Q: This site on Darcynin mixes greasy side chains with acidic and basic ones, across helix and strand. How can a nanobody cover the greasy parts without leaving charges unpaired?

The target is: MKYMVVMTMKFSSAWLAMPREQRNRFNETRLGPILGRYQERVRLRFFDAEAFRADVSDFVLFEFEDPKDYYFLMEELRDTELFTQDWITVKDLFLGIEGGYREFEKEMQHE

The starting nanobody is: QVQLQESGGGLVQPGGSLRLSCAASGTTLSDKQVGWYRQAPGKERELVASIGILDATYYAESVEGRFTISRDNVKNTLYLQMNSLKPEDTAMYYCRDRNTDSWGQGTQVTVSS

Backbone model:
């Protein structure tokens, strides 16, 4: 069963004011190792949203089959400066199940 | 149609260098999870390096410090600079776009003494 989490967020002024070289170093030395460890278990897609909503700059889609993989990824991300220094603010976070109704119907047919 | 075309492989002596290229068409590589995988004979395909959202980079422990991944958004091309090559780096190297689950056809790297 496939799950999708949609996370909408806004990058803070502290992040945006940071020199690009410093942001690149964070992405390379902190964020990259975390995302790489999970890349086969959680697929991420990143979207620019600032042209469409004033209070959201970006959103991320997290696709996974095991909710534990998503949860562990978020635990590691939460320990980074993205969260501990409020470089991003999460606006909305919601979960969907792909084909959940279809799977339910299949189960009922075997009863 | 997404197409990924690897080049730059070859035969090289231990300690040598190669630069792999992956030209993409039908998709853009910017802001996506893209990377290099390798498969040695009789082994499973393994992730070597990737670059993803926010240009976050990842390297397998076996290549960290020797390999550098980069992408050129103007040329829509992913690169892997491989330095200090060792015989254990011998493998077929594949480019992958994680977002479309697309693979290239591979380029052979052979490091022999």
């Amino acid at each position: 069963m496939k799950y999708m989490v949609v996370m909408t967020m806004k990058f803070s002024s502290a992040w945006l004011a940071m020199p690009r070289e410093q942001r690149n170093r964070f992405n390379e030395t902190r964020l990259g190792p975390i995302l790489g460890r999970y890349q086969e278990r959680v697929r991420l897609r990143f979207f620019d949203a600032e042209a469409f909503r004033a209070d959201v700059s970006d959103f991320v889609l997290f696709e996974f089959e095991d909710p534990k993989d998503y949860y562990f990824l978020m635990e590691e991300l939460r320990d980074t400066e993205l969260f501990t220094q409020d470089w991003i603010t999460v606006k909305d976070l919601f979960l969907g199940i792909e084909g959940g109704y279809r799977e339910f119907e299949k189960e009922m047919q075997h009863e | 149609q997404v197409q990924l075309q690897e080049s730059g492989g070859g035969l090289v002596q231990p300690g040598g260098s190669l630069r792999l290229s992956c030209a993409a068409s039908g998709t853009t590589l910017s802001d996506k999870q893209v990377g290099w995988y390798r498969q040695a004979p009789g082994k499973e395909r393994e992730l070597v390096a990737s670059i993803g959202i926010l240009d976050a980079t990842y390297y397998a422990e076996s290549v960290e410090g020797r390999f550098t991944i980069s992408r050129d958004n103007v040329k829509n091309t992913l690169y892997l600079q491989m330095n200090s090559l060792k015989p254990e780096d011998t493998a077929m190297y594949y480019c992958r776009d994680r977002n479309t689950d697309s693979w290239g056809q591979g380029t052979q790297v052979t490091v022999s003494s």

A: Target L31, L35, L44 and F46 offer hydrophobic surface, while E28, E40, R43 and R45 bring charge. The structures and effects here all come from prediction, not measurement, and real binding may differ. Numbering is sequential along each chain rather than by an antibody scheme. Each mutant is compared with the reference, the best design so far.

Q: Is Y to F at position 58 bad news for binding?

A: It is predicted to be neither good nor bad, so the reference stays. In CDR2, binder Y58 lies against target G36. F58 keeps that contact and adds P33, suggesting that the hydroxyl is dispensable.

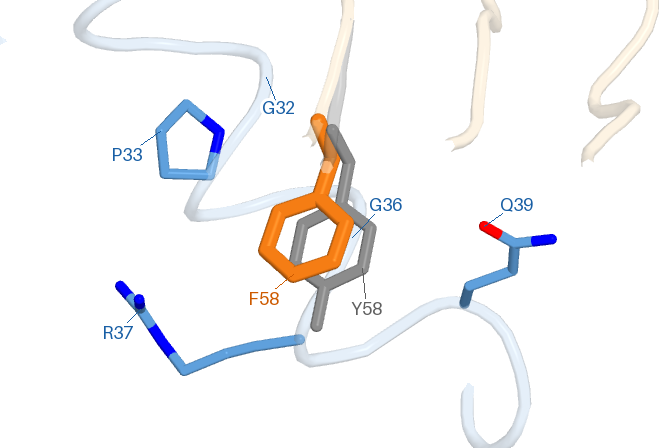
Y to F at position 58 near target P33 and G36, with the old side chain gray, the new one orange and target residues blue. Here and below, any dashes link polar atoms that lie close in one sampled model; the text follows the consensus of the predictions, so the two can differ.

Q: With D to G at position 55, does the binder hold on any differently?

A: Yes, its predicted hold weakens, and the mutant has no reliable placement. Binder D55 only grazes target N27, so contacts explain little. Glycine may make CDR2 too flexible.

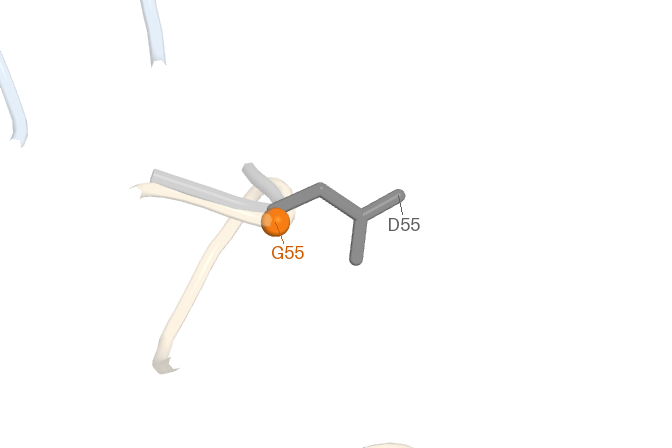
D to G at position 55, with no target residue close enough to draw.

Q: Suppose we introduce N to Q at position 99. What happens?

A: Probably little, by the prediction. In CDR3, binder N99 hydrogen-bonds to the backbone of target L44. The longer Q99 rests against R45 instead, an apparently even trade that is not kept.

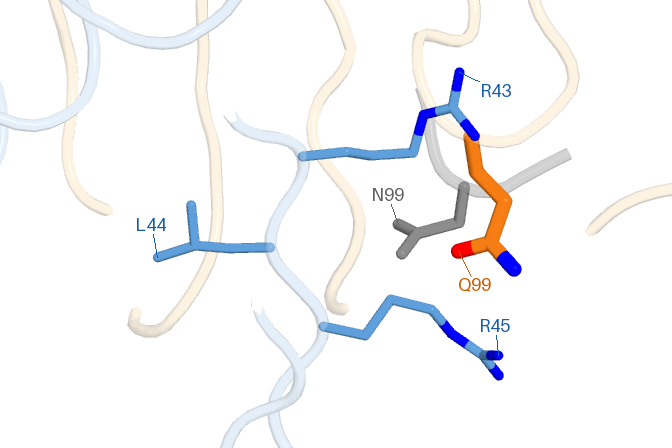
N to Q at position 99, beside target R43, L44 and R45.

Q: Would A to V at position 56 make binding worse or better?

A: Far worse, in the model. Binder A56 in CDR2 sits against target N27 and L31, whereas the mutant cannot be placed with confidence. There may be no room for a branched side chain against this helix.

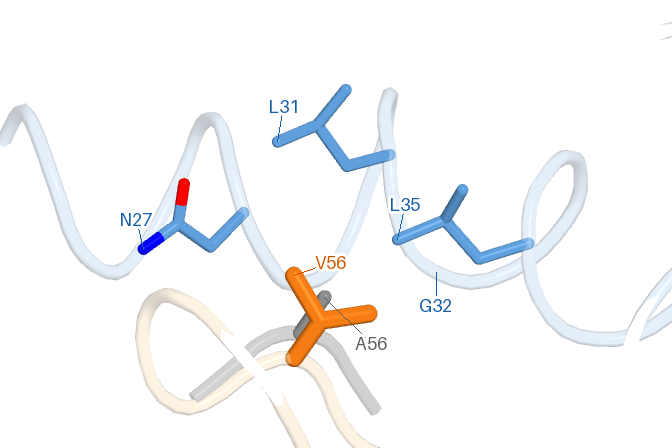
A to V at position 56, near target N27 and L31.

Q: Would you expect T to I at position 57 to loosen the hold?

A: No, it is predicted to tighten it, and this mutant becomes the reference. Binder T57 merely brushes the helix, while I57 settles against target E28, plausibly along that side chain's carbon stretch. Binder I53 also gains contact with target R45, though binder L54 leaves target L31.

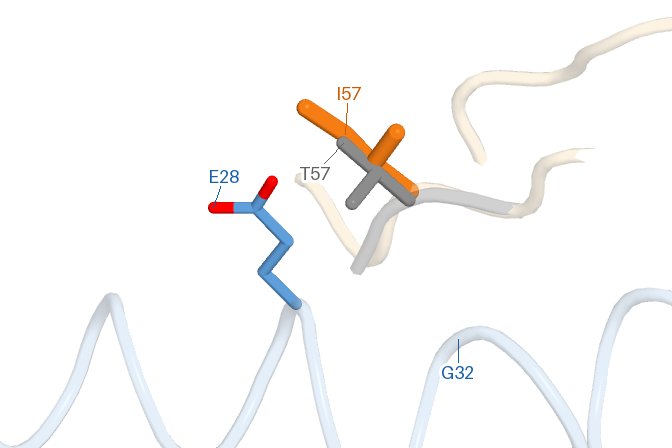
T to I at position 57, beside target E28 and G32.

Q: Does binding get worse or better with D to L at position 101?

A: The prediction is far worse, with no dependable pose. Binder D101 in CDR3 forms a salt bridge with target R43 in the starting design, but hardly reaches it in the reference. That faint contact does not explain so large a loss, although leucine does remove a favorable charge nearby.

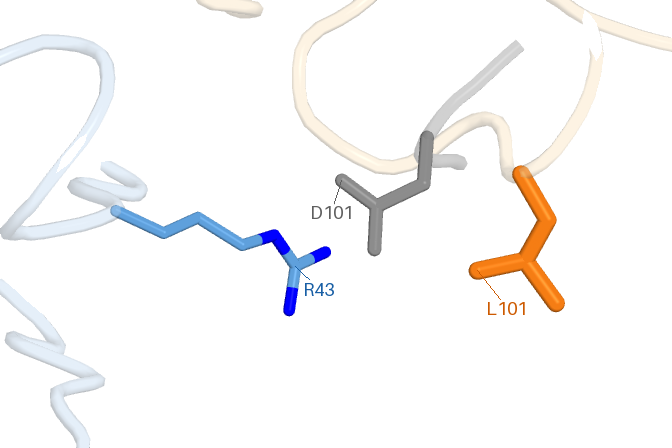
D to L at position 101, near target R43.

Q: Is A to W at position 56 bad news?

A: Yes, very bad news for predicted binding. Binder A56 fits against target L31, but with tryptophan no convincing complex emerges. As with valine, crowding is the likely cause.

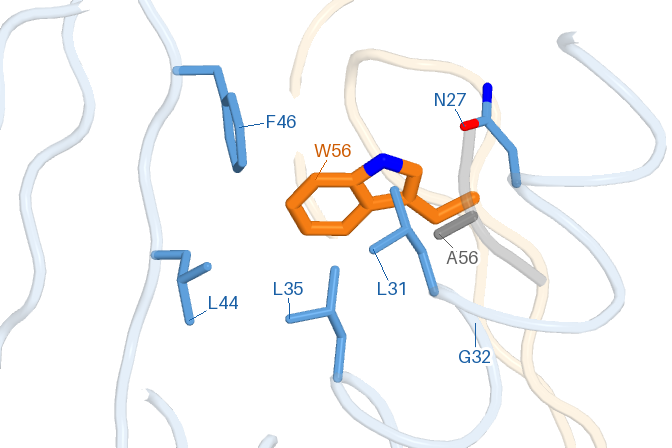
A to W at position 56, among target N27, L31, L35 and F46.

Q: If we swap in Y to V at position 58, does the hold differ?

A: Yes, it is expected to weaken greatly. Binder Y58 covers target P33 and G36 in this reference, while the mutant's position is uncertain. Since phenylalanine is tolerated, this shallow patch seems to need a broad ring.

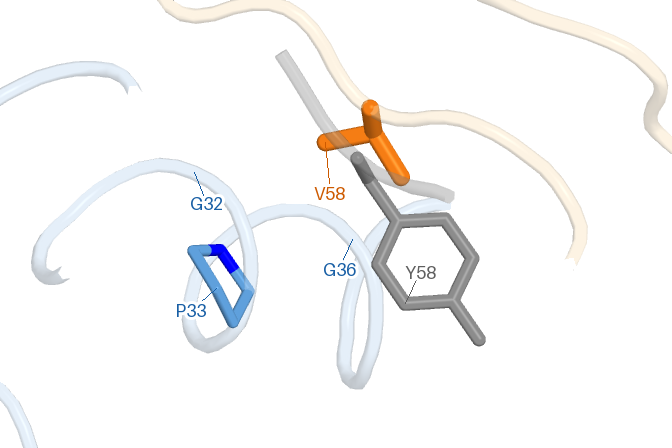
Y to V at position 58, facing target G32, P33 and G36.

Q: Suppose the change is I to Y at position 53. What follows?

A: Predicted binding weakens. Binder I53 in CDR2 touches target L35, L44, R45 and F46, and Y53 retains only R45 and F46. Binder Q33 shifts from target L44 to Q39, and binder I57 loses target E28. The ring probably fits poorly between helix and strand.

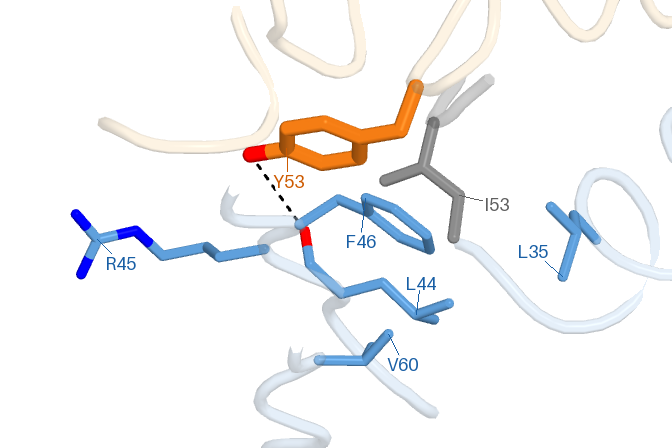
I to Y at position 53, among target L35, L44, R45 and F46.

Q: Would G to L at position 52 make this binder worse or better?

A: Far better, by the prediction, making this the new reference. Binder G52 in CDR2 has no lasting contact, whereas L52 nestles against target L35 and Q39, probably filling an empty space. The backbone of binder R98 gains a hydrogen bond to target R43. The gain comes despite binder Q33, Y37 and Y58 losing packing against target L44, E40 and P33, respectively.

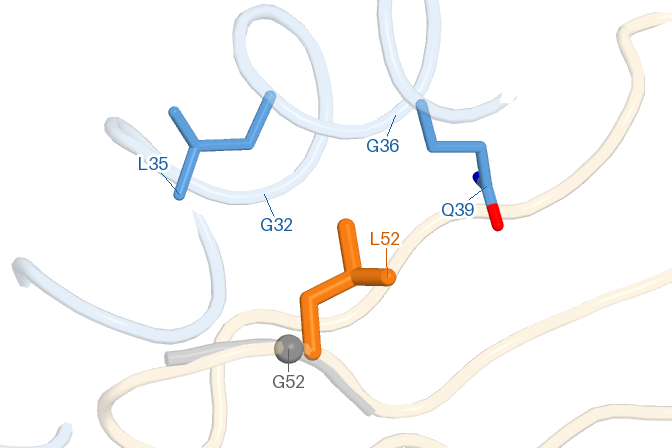
G to L at position 52, beside target L35 and Q39.

Q: With L52 in place, would Y to F at position 58 loosen the hold?

A: No, the modelled hold is about the same, so tyrosine stays. Again phenylalanine keeps target G36 and adds P33, and either ring seems to serve.

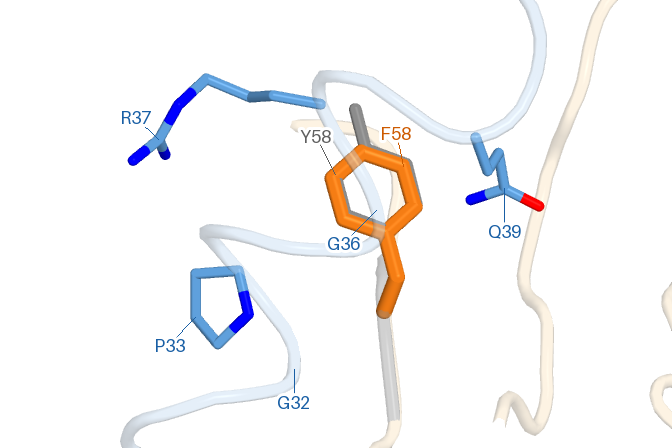
Y to F at position 58, over target P33 and G36.

Q: Is binding worse or better with L to V at position 54?

A: Most likely neither, the model says, and leucine stays. Binder V54 in CDR2 touches target N27 and F46 just as L54 does. Hydrogen bonds from the backbones of binder residues 54 and 98 to target N27 and R43 disappear, at little apparent cost.

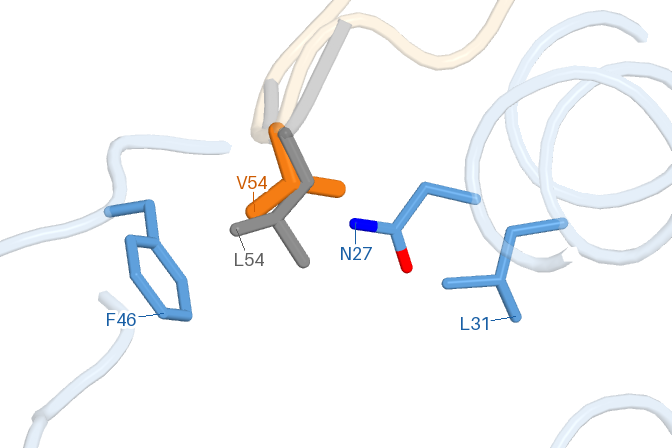
L to V at position 54, near target N27, L31 and F46.

Q: Is L to I at position 29 bad news?

A: Neither good nor bad, as predicted, so it is not kept. Neither side chain at this CDR1 position consistently reaches the target. Binder R98 picks up packing against target Q39 without evident benefit.

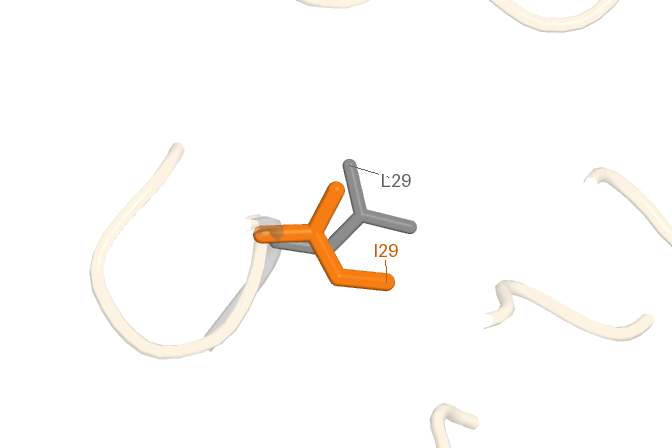
L to I at position 29, with no target residue near enough to show.

Q: Does A to T at position 56 alter the hold?

A: Yes, the computed hold weakens. Binder A56 touches target L31, and T56 adds N27 and G32. However, binder L54 loses its packing against target N27, and binder I57 loses target E28. As with valine and tryptophan, extra bulk seems to prevent a close fit.

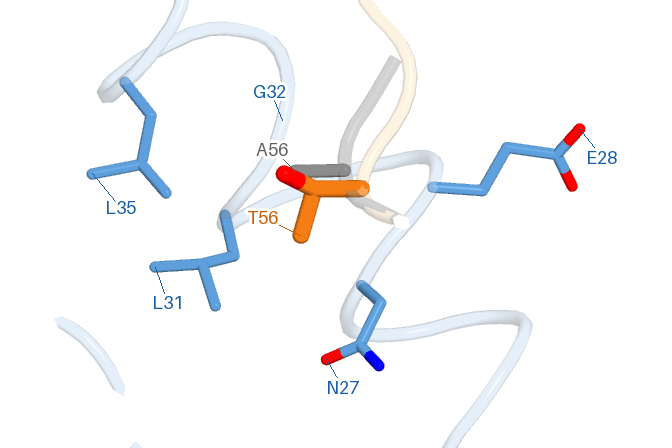
A to T at position 56, against target N27, L31 and G32.

Q: Suppose we make I to E at position 57. What happens to binding?

A: It is expected to weaken. Binder I57 leans on target E28, and their backbones share a hydrogen bond. E57 only skims the helix, and binder L54 no longer rests against target N27. Repulsion between the glutamates may add to the loss of hydrophobic contact.

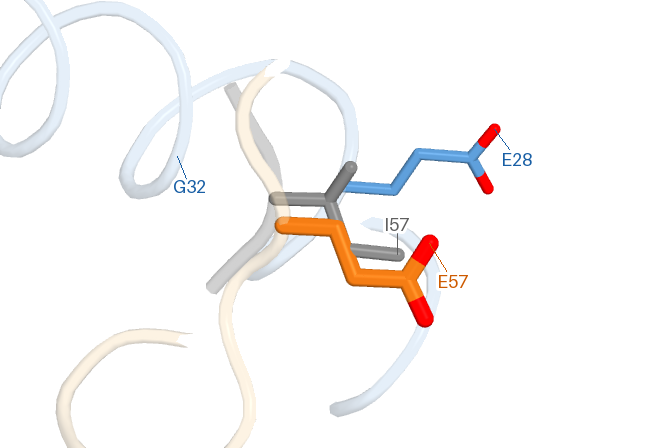
E in place of I at position 57, near target E28 and G32.

Q: Would K to D at position 32 be worse or better?

A: Better, in the prediction, and it becomes the reference. Binder K32 in CDR1 has no regular partner. D32 lies against target R45, forms a salt bridge with it and hydrogen-bonds to the backbone of F46. Reversing the charge plausibly turns repulsion into attraction. Meanwhile, binder Q33 moves its hydrogen bond from the target backbone at L44 to that at Q39, and binder L54 loses packing against target N27.

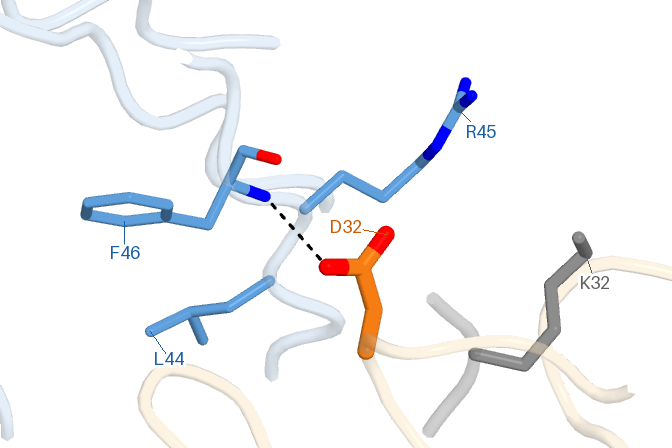
K to D at position 32 near target L44, R45 and F46, with the old binder laid onto the new pose.

Q: On this reference, would I to Y at position 53 loosen the hold?

A: Yes, the predicted hold loosens greatly. Binder Y53 keeps target F46 and reaches M9, but gives up L35, L44 and R45. Binder D32 loses its packing against R45 and its hydrogen bond to F46, while binder Q33 returns to target L44. The ring again seems to fit poorly, now disturbing CDR1 contacts made by the aspartate as well.

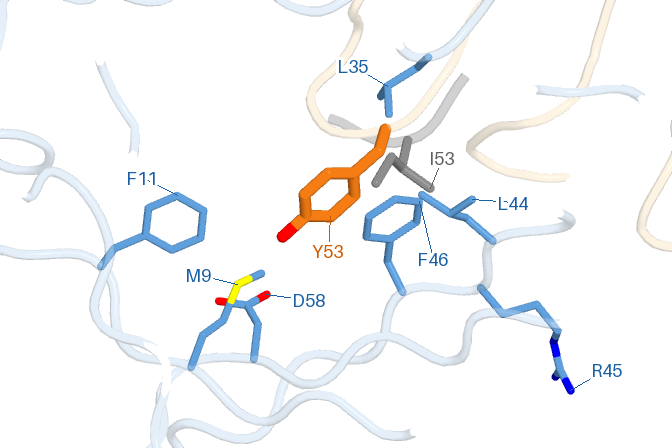
I to Y at position 53, among target M9, L35, L44, R45 and F46.

Q: Which design comes out best overall?

A: The one combining T to I at position 57, G to L at position 52 and K to D at position 32. It is predicted to bind far better than the start, with a confidently modelled interface.

Its sequence is: QVQLQESGGGLVQPGGSLRLSCAASGTTLSDDQVGWYRQAPGKERELVASILILDAIYYAESVEGRFTISRDNVKNTLYLQMNSLKPEDTAMYYCRDRNTDSWGQGTQVTVSS

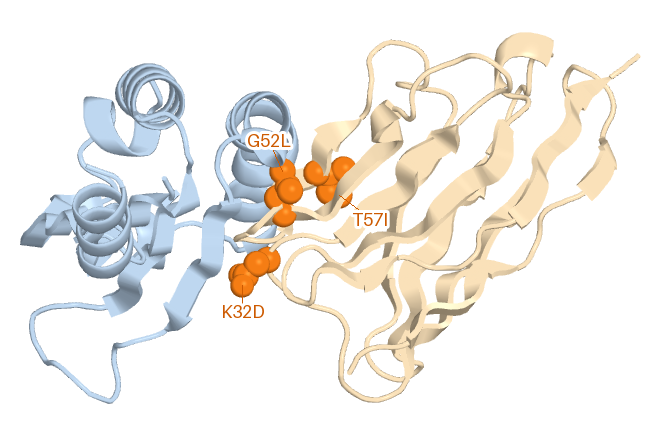
The final complex, with the target pale blue, the binder pale orange and the changed side chains as orange spheres.

Q: What does this target want from a binder?

A: The predictions favor a closely fitted, hydrophobic CDR2. Binder L52 covers target L35 and Q39, I53 spans L35 and the strand from L44 to F46, and I57 meets E28. Position 54 accepts leucine or valine against target F46, position 56 favors alanine against L31, and position 58 needs an aromatic ring over G36.

Around that core, they favor matched charges, notably binder D32 opposite target R45. Binder R96 and R98 form salt bridges with target E40, and binder Y37 and S50 hydrogen-bond to E40 and Q39, respectively, although no mutant tests those four positions.

The predictions argue against added bulk at binder position 56, tyrosine at 53, glutamate at 57 and valine at 58. They also favor keeping D55 and D101, even though both make little direct contact.